Shaping a minibinder against bacterioferritin comigratory protein

A phenylalanine on a strand, in the company of leucines, a valine and a tyrosine, marks the site studied here on bacterioferritin comigratory protein from Actinomycetes. The binder has 63 residues and meets the site with two helices and their adjoining loops. All structures and effects on binding described here are computed predictions, not laboratory measurements.

Target sequence: MRLADTSLGGFVLFIYPRIARPDDQVSAEWLRIPGAKGCTAESCEFRDLVDDFRELGLLIYGLSTQSTADQARAVQHLRLSYPLLSDPELTLQRGLGLPIFTHEGRQLYKRSTLVVRAGAIAIAQLEVSDAASHPHELLALLQSLA

Starting binder: MIIFSERRRLSPESFKALVEFFIKVSKQEISSEDNSDKYIKRLRDLLKITENFFKKFKKKEKQ

The predicted pose of the binder on its target:
Amino acid sequence: MRLADTSLGGFVLFIYPRIARPDDQVSAEWLRIPGAKGCTAESCEFRDLVDDFRELGLLIYGLSTQSTADQARAVQHLRLSYPLLSDPELTLQRGLGLPIFTHEGRQLYKRSTLVVRAGAIAIAQLEVSDAASHPHELLALLQSLA
Amino acid sequence: MIIFSERRRLSPESFKALVEFFIKVSKQEISSEDNSDKYIKRLRDLLKITENFFKKFKKKEKQ
Repeated sequence: MRLADTSLGGFVLFIYPRIARPDDQVSAEWLRIPGAKGCTAESCEFRDLVDDFRELGLLIYGLSTQSTADQARAVQHLRLSYPLLSDPELTLQRGLGLPIFTHEGRQLYKRSTLVVRAGAIAIAQLEVSDAASHPHELLALLQSLA
Repeated sequence: MIIFSERRRLSPESFKALVEFFIKVSKQEISSEDNSDKYIKRLRDLLKITENFFKKFKKKEKQ
């Protein structure tokens, strides 16, 4: 069996609160919410590691409650090679019971990551605290299981 | 405050919800005219992966 035949059987879904626009202002309240900051760093680190995840048979996708337009803008601005999906109605939250919080009257996802492979959710890491180090730490974990 | 990461396997019902969501989202985003060819390819890959998972799940539901 060729190694490439297993490379498209799964994906990493990283779920995040919100990627700020370049001209957005970050409130002091936002900076005090555990795990809220770092969405840009996390998404760029996943971008930089895309080929390493692909060698493990995993594609990368992001998800937040931001609109399709905001997600497309973030992909373009950050030059991501993978899509950011939009769930403004929290449909996935209701199906999976994913952790959320409220900020400025809006419900947002807490940072979580799912690894979907072999017809199952193989790993669920909920309420990830360190966004910038998380993609490298996840890659190392997955490589140790390989 | 330190927030701990968890690993868990989700129930079959939770997995079904994830698969159905991704099928819906992928189809909606693929029909957008504003997306690049690489972006659309990644959405088609996601749709293919999730449809294969859903097919396996539906087969088990009939048992």

That phenylalanine is target F11, initially contacted by binder F22 in the first helix and L46, I49 and T50 in the second. Each round makes swaps in the parent sequence, the best binder so far, and is judged against it.

What does L18A, in the first helix, do in round 1? It is predicted to impair binding. Binder L18 rests against target L92, L96, V116 and I121, whereas the alanine variant cannot be placed reliably. A lone methyl group probably falls short of this hydrophobic patch. The parent sequence keeps its leucine.

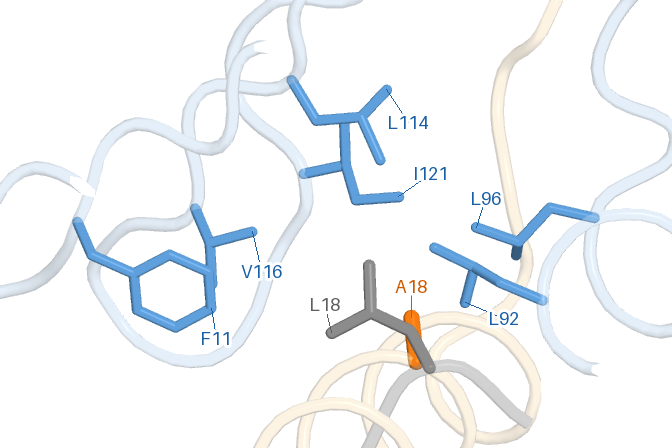
L18A with target L92, L96, V116 and I121; the old side chain is gray, the new one orange and the target's residues blue. These views use one predicted model apiece and draw its polar contacts as dashes; the text counts only contacts that most of the models share.

How does I3W/S5W/F53H fare in round 2? The set is predicted to be harmful and is dropped. In the binder's opening loop, I3 contacts target E127 and S5 grazes Q125 and L126; in its second helix, F53 lies against target V116 and G119. The variant has no dependable placement. Bulky tryptophans could be responsible, as could a more polar ring facing a nonpolar surface.

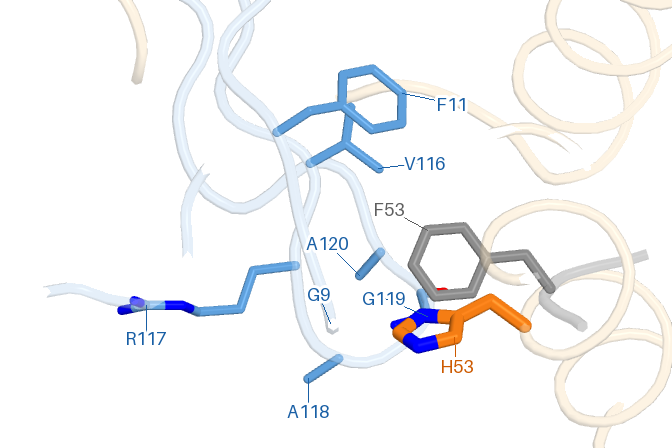
F53H, laid onto the parent's pose, near target F11, V116 and G119.

Round 3 brings K38E/Y39Q/D45L to the second helix. What follows? These swaps are predicted to improve binding, and all enter the parent sequence. Binder position 38 has no lasting contact either way. Q39 keeps the contact with target V75 but gives up the tyrosine's packing on P83 and hydrogen bond to the L84 backbone. Binder L45 meets target L59 as the aspartate did, plausibly a better match for a greasy neighbor, though no swap is tested alone. Elsewhere, binder D34 gains target T68 and A69.

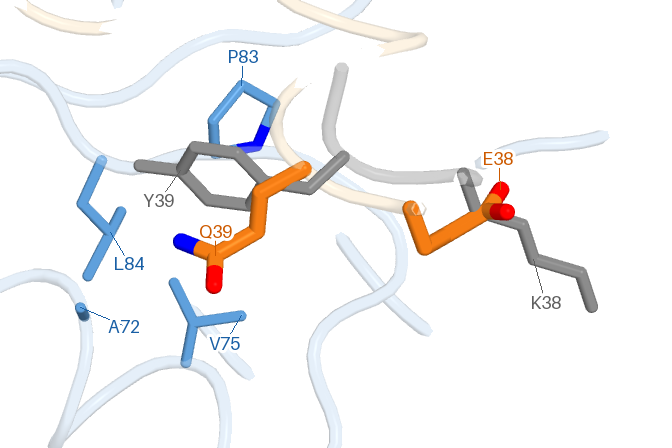
Y39Q and K38E with target A72, V75, P83 and L84.

What comes of F21N/F22K/K56R in round 4? The combination is predicted to impair binding severely and is discarded. From the first helix, binder F21 contacts target L63, D87, T91 and L92, and binder F22 contacts target F11, L13 and L85. Binder K56 only brushes target S7. No trustworthy complex emerges for the variant, likely because an amide and a charge now face largely hydrophobic ground.

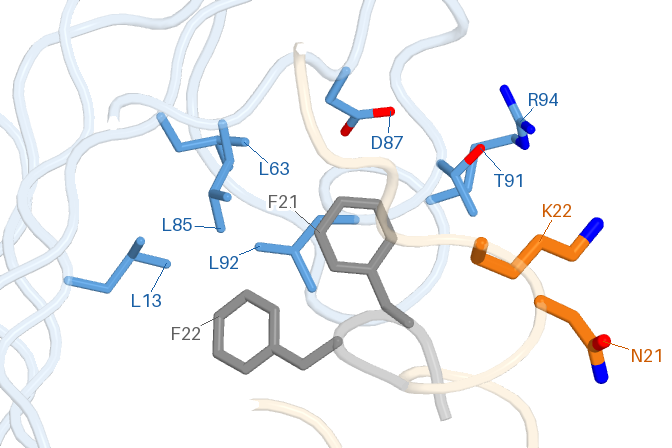
F22K and F21N, laid onto the parent's pose, near target L13, L63, L85 and L92.

And E6I/V25S/E29L, in round 5? This trio is predicted to be harmful, so the parent sequence stands. In the first helix, binder E29 hydrogen bonds to target T68 and the S86 backbone; leucine touches T68 and L85, but its side chain can form neither bond. Binder S25 still reaches target L85, while loop position 6 exchanges target L126 for a faint touch on A122. The missing hydrogen bonds are one plausible cause.

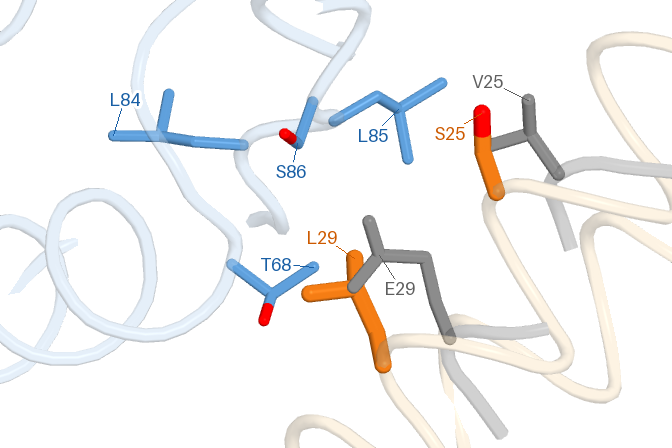
E29L and V25S with target T68, L85 and S86.

Where does F22Y/L43V/F53R lead in round 6? It is predicted to be very harmful and is set aside. In the parent, binder F22 sits on target F11, L13 and L85, binder L43 on target P83, and binder F53 on target V116 and G119. The variant's position is too uncertain to read new contacts. An added hydroxyl, a shorter side chain and a new charge could each disturb nonpolar packing.

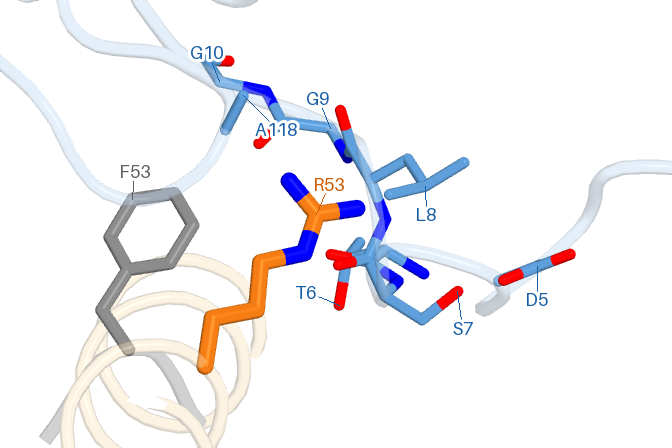
F53R, laid onto the parent's pose, near target D5, S7, L8 and A118.

What does F22M alone do in round 7? It is predicted to improve binding greatly and joins the parent sequence. Methionine contacts the same target residues as phenylalanine, F11, L13 and L85, so its partners do not explain the gain. Nearby, binder L18 picks up target L92 and L114 while releasing V116. A flexible, still nonpolar side chain may let the first helix settle better than a rigid ring does.

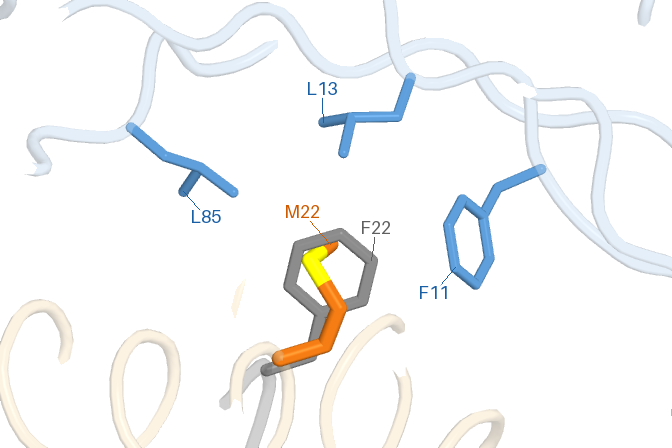
F22M with target F11, L13 and L85.

How does the design respond to F15I/F21M/L45M in round 8? The swaps are predicted to impair binding sharply, and none is kept. The binder shifts on the target. Its I15 only skims target G119, where phenylalanine packed against G119 and A120. Its M21 touches target L85 and D87 but loses L63, T91 and L92, and its M45 leaves target L59. All the new residues are hydrophobic, which suggests that shape matters too.

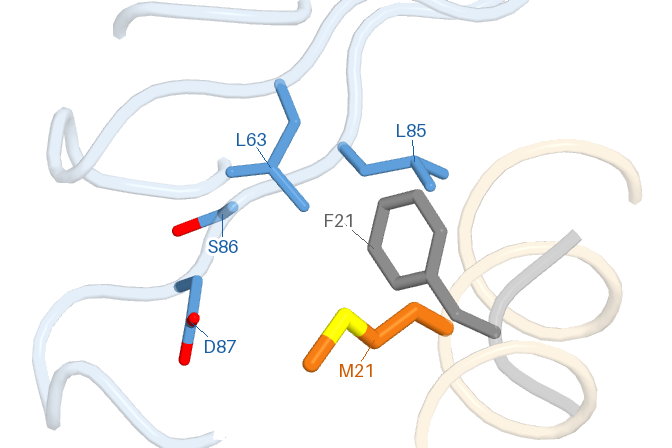
F21M, with the old binder laid onto the new pose, near target L63, L85 and D87.

Round 9 tries A17F/N35Y/K41Q. What is the effect? The set is predicted to be harmless but no better, leaving the parent sequence unchanged. Binder F17 adds target T91 and L92 to alanine's contact with G95. In the connecting loop, where asparagine only grazed the surface, Y35 lies against target T68, A72, V75 and P83 and hydrogen bonds to the L84 backbone. Position 41 stays clear of the target. Binder E29 loses its hydrogen bond to target T68, which may offset the additions.

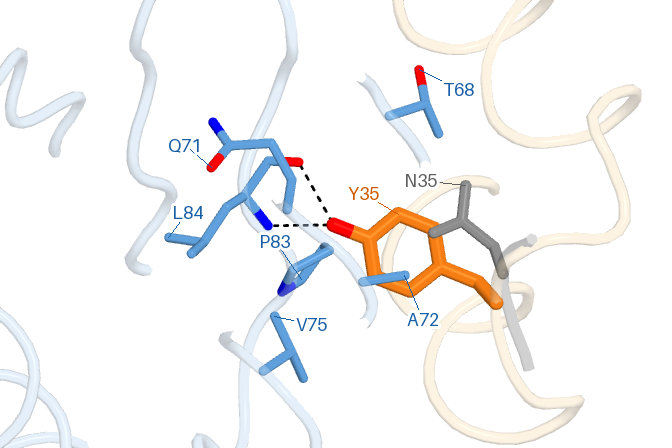
N35Y with target T68, A72, V75, P83 and L84.

What about L46Y, in the second helix, in round 10? It is predicted to leave binding about the same and is not adopted. Leucine contacts target F11 and Y61; tyrosine leaves F11 and spreads over L59, Y61, Y82 and P83. It also hydrogen bonds through its backbone to target Y61, while binder R42 loses such a bond. The position seems to accept a ring by trading contacts.

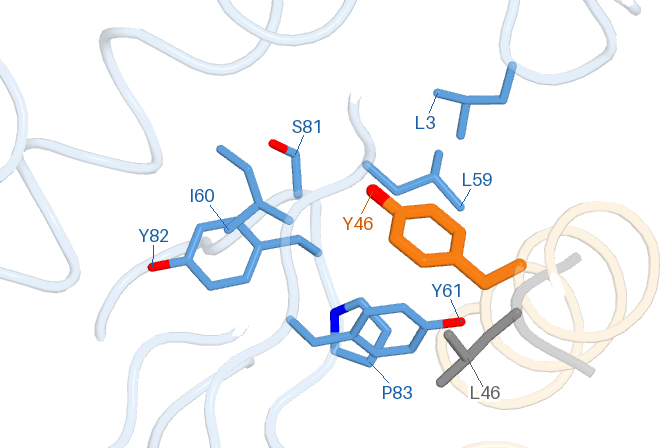
L46Y with target L59, Y61, Y82 and P83.

What happens with R8V/Q39W/I49V in round 11? This combination is predicted to be strongly harmful and goes no further. The binder moves, and although its V8 gains target L126, its W39 loses glutamine's contacts with target V75 and P83. Binder V49 gives up isoleucine's light touches around target F11, and binder E29 loses its bond to the target S86 backbone. Tryptophan may be too bulky here, though the swaps cannot be separated.

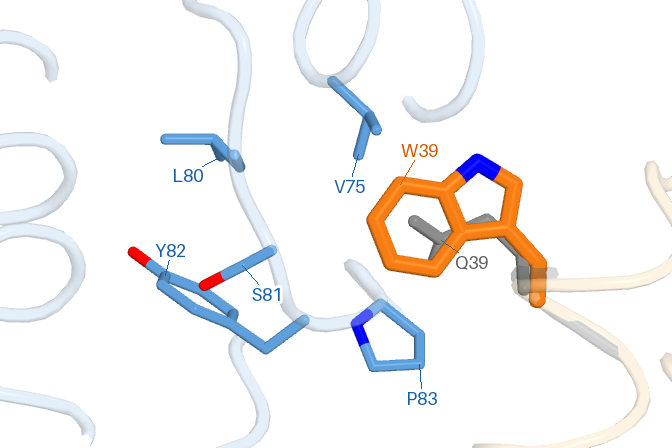
Q39W with target V75, L80, Y82 and P83.

How does the single swap F21I do in round 12? It is predicted to impair binding, so phenylalanine stays. Isoleucine retains target T91 and L92 but no longer reaches L63 or D87. Its neighbors suffer too: binder L18 loses target L92, and binder M22 loses target F11. The broad ring apparently spans this patch in a way that a shorter, branched chain cannot.

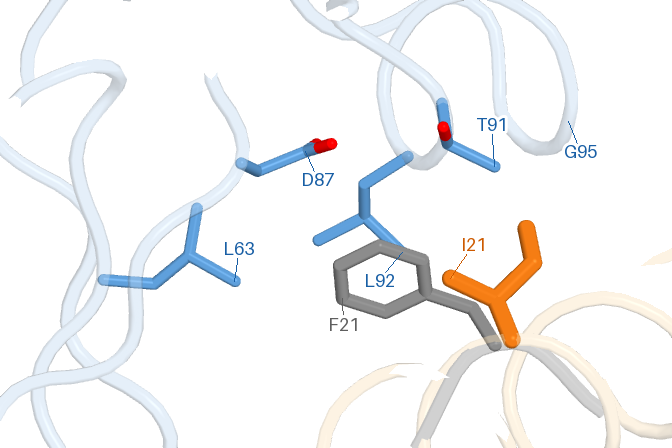
F21I with target L63, D87, T91 and L92.

In round 13, what results from F21E/L46R/F53V? These swaps are predicted to be highly harmful and are rejected. In the parent, binder F21 covers the patch around target L63, binder L46 meets target F11 and Y61, and binder F53 meets target V116, R117 and G119. The variant finds no reliable arrangement. Putting charges at hydrophobic positions is a likely cost, and shrinking position 53 may add to it.

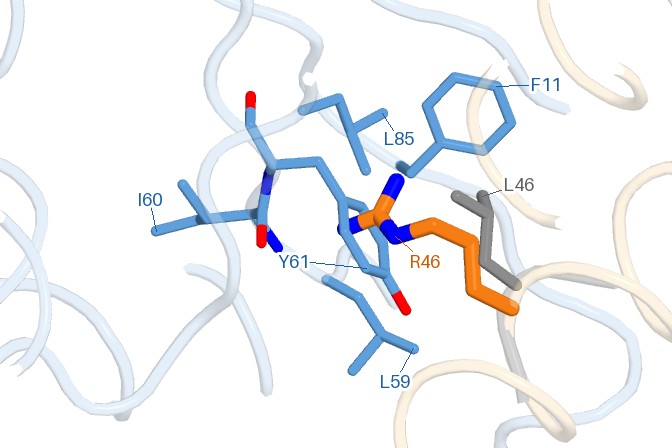
L46R, laid onto the parent's pose, near target F11, L59, Y61 and L85.

What does S14W/F21H/D34N bring in round 14? It is predicted to impair binding greatly, and the parent sequence holds. Binder W14 reaches target L96, L98, L114 and I121, where serine made only slight contact, and N34 keeps target T68 and A69 while adding a hydrogen bond to T68. However, binder H21 loses target L63 and D87, and binder E29 loses its hydrogen bonds. The new packing seems unable to make up for those losses.

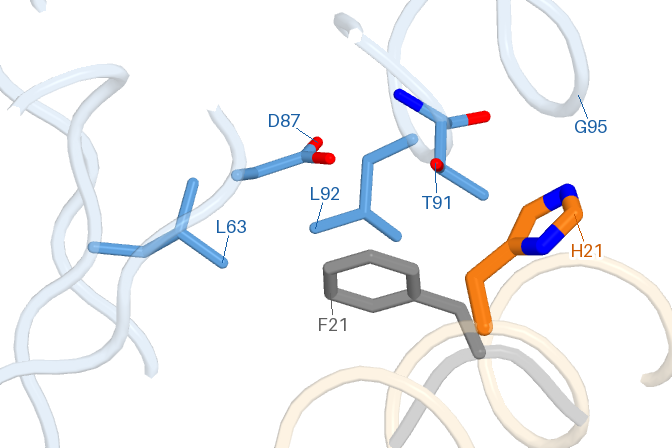
F21H with target L63, D87, T91 and L92.

Round 15 makes M1S/R42D/L45A. How does it compare? The swaps are predicted to be harmless, with no clear gain, and are not carried forward. Binder position 1 remains off the interface. D42 keeps arginine's backbone hydrogen bond to target Y61 and its contact with P83, losing a bond to S81 but also a like-charge encounter with R54. Binder A45 only brushes target L59, which leucine packed against. Relief of repulsion may balance the lost contacts.

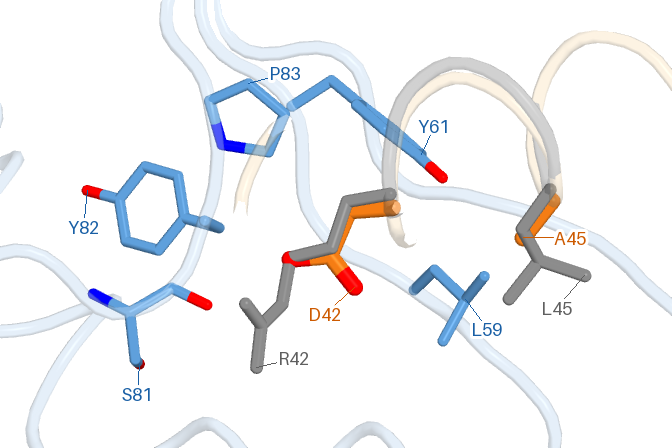
R42D and L45A with target L59, Y61, S81 and P83.

What do the second-helix swaps L46I/N52S/K56R do in round 16? They are predicted to be helpful and become part of the parent sequence. Binder I46 contacts target F11 and Y61 just as leucine did, S52 drops a faint touch on target S7, and R56 gains one on target A118. These small differences explain little. The benefit may be indirect, since binder L18 regains target V116 and binder R9 bonds to the target G97 backbone.

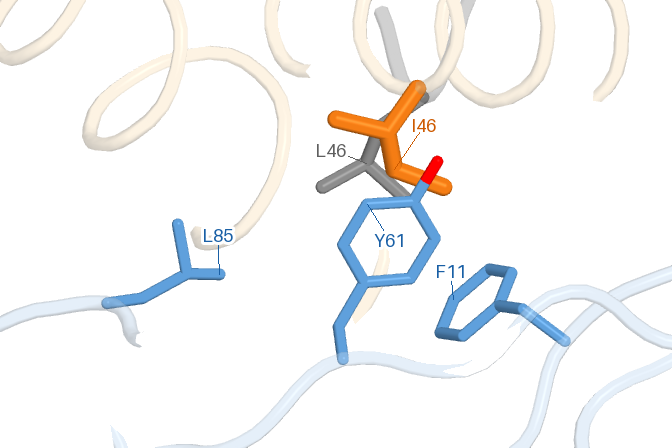
L46I with target F11, Y61 and L85.

How does S14R/D34L/N35Y turn out in round 17? It is predicted to impair binding heavily and is not retained. In the parent, binder S14 lightly touches target L96 and I121, binder D34 rests on target T68 and A69, and binder N35 grazes target T68 and A72. The variant cannot be positioned with any certainty. Since N35Y is tolerated in round 9, suspicion falls on the charge at 14 or the loss of aspartate at 34, though the backgrounds differ.

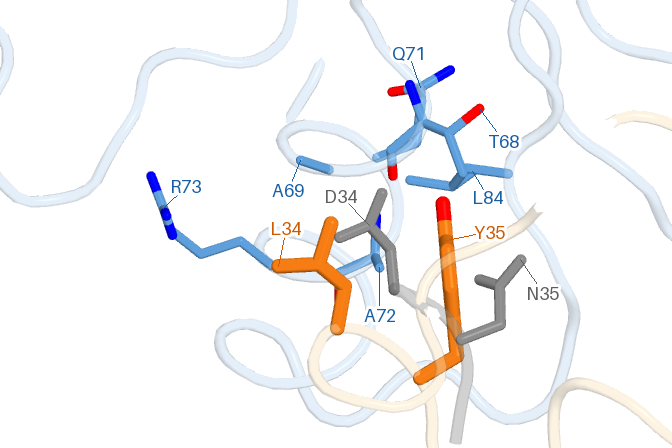
D34L and N35Y, laid onto the parent's pose, near target T68, A69 and A72.

The best design overall comes from round 16. It carries F22M/K38E/Y39Q/D45L/L46I/N52S/K56R and is predicted to bind far better than the starting binder.

Final binder: MIIFSERRRLSPESFKALVEFMIKVSKQEISSEDNSDEQIKRLRLILKITESFFKRFKKKEKQ

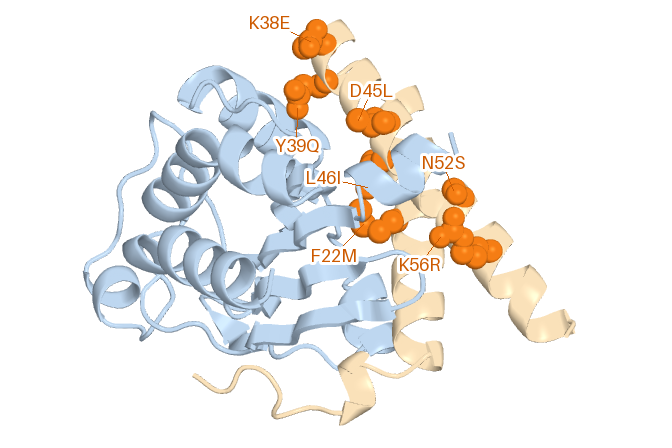
The final complex, with the target pale blue, the binder pale orange and side chains that differ from the start as orange spheres.

For this target, the predictions favor a hydrophobic face with a particular shape at each position. On the binder's first helix, they favor leucine at 18 against target L92, V116 and I121, phenylalanine at 21 spanning target L63, D87, T91 and L92, and flexible methionine at 22 against target F11, L13 and L85. Single swaps support each of these choices.

Other preferences rest mostly on grouped swaps and are less certain. Binder position 46 suits isoleucine against target F11 and Y61, with leucine or tyrosine tolerated, and position 53 suits phenylalanine near target V116. At the rim, the predictions favor binder E29 hydrogen bonded to target T68 and S86, aspartate at binder 34 and glutamine at 39, while binder 42 and 45 appear more forgiving. They disfavor charged or polar residues on the hydrophobic face, trimming binder L18 to alanine, and replacing binder F21. Extra aromatic bulk at the edges shows no predicted benefit in the combinations tried, even when it adds contacts.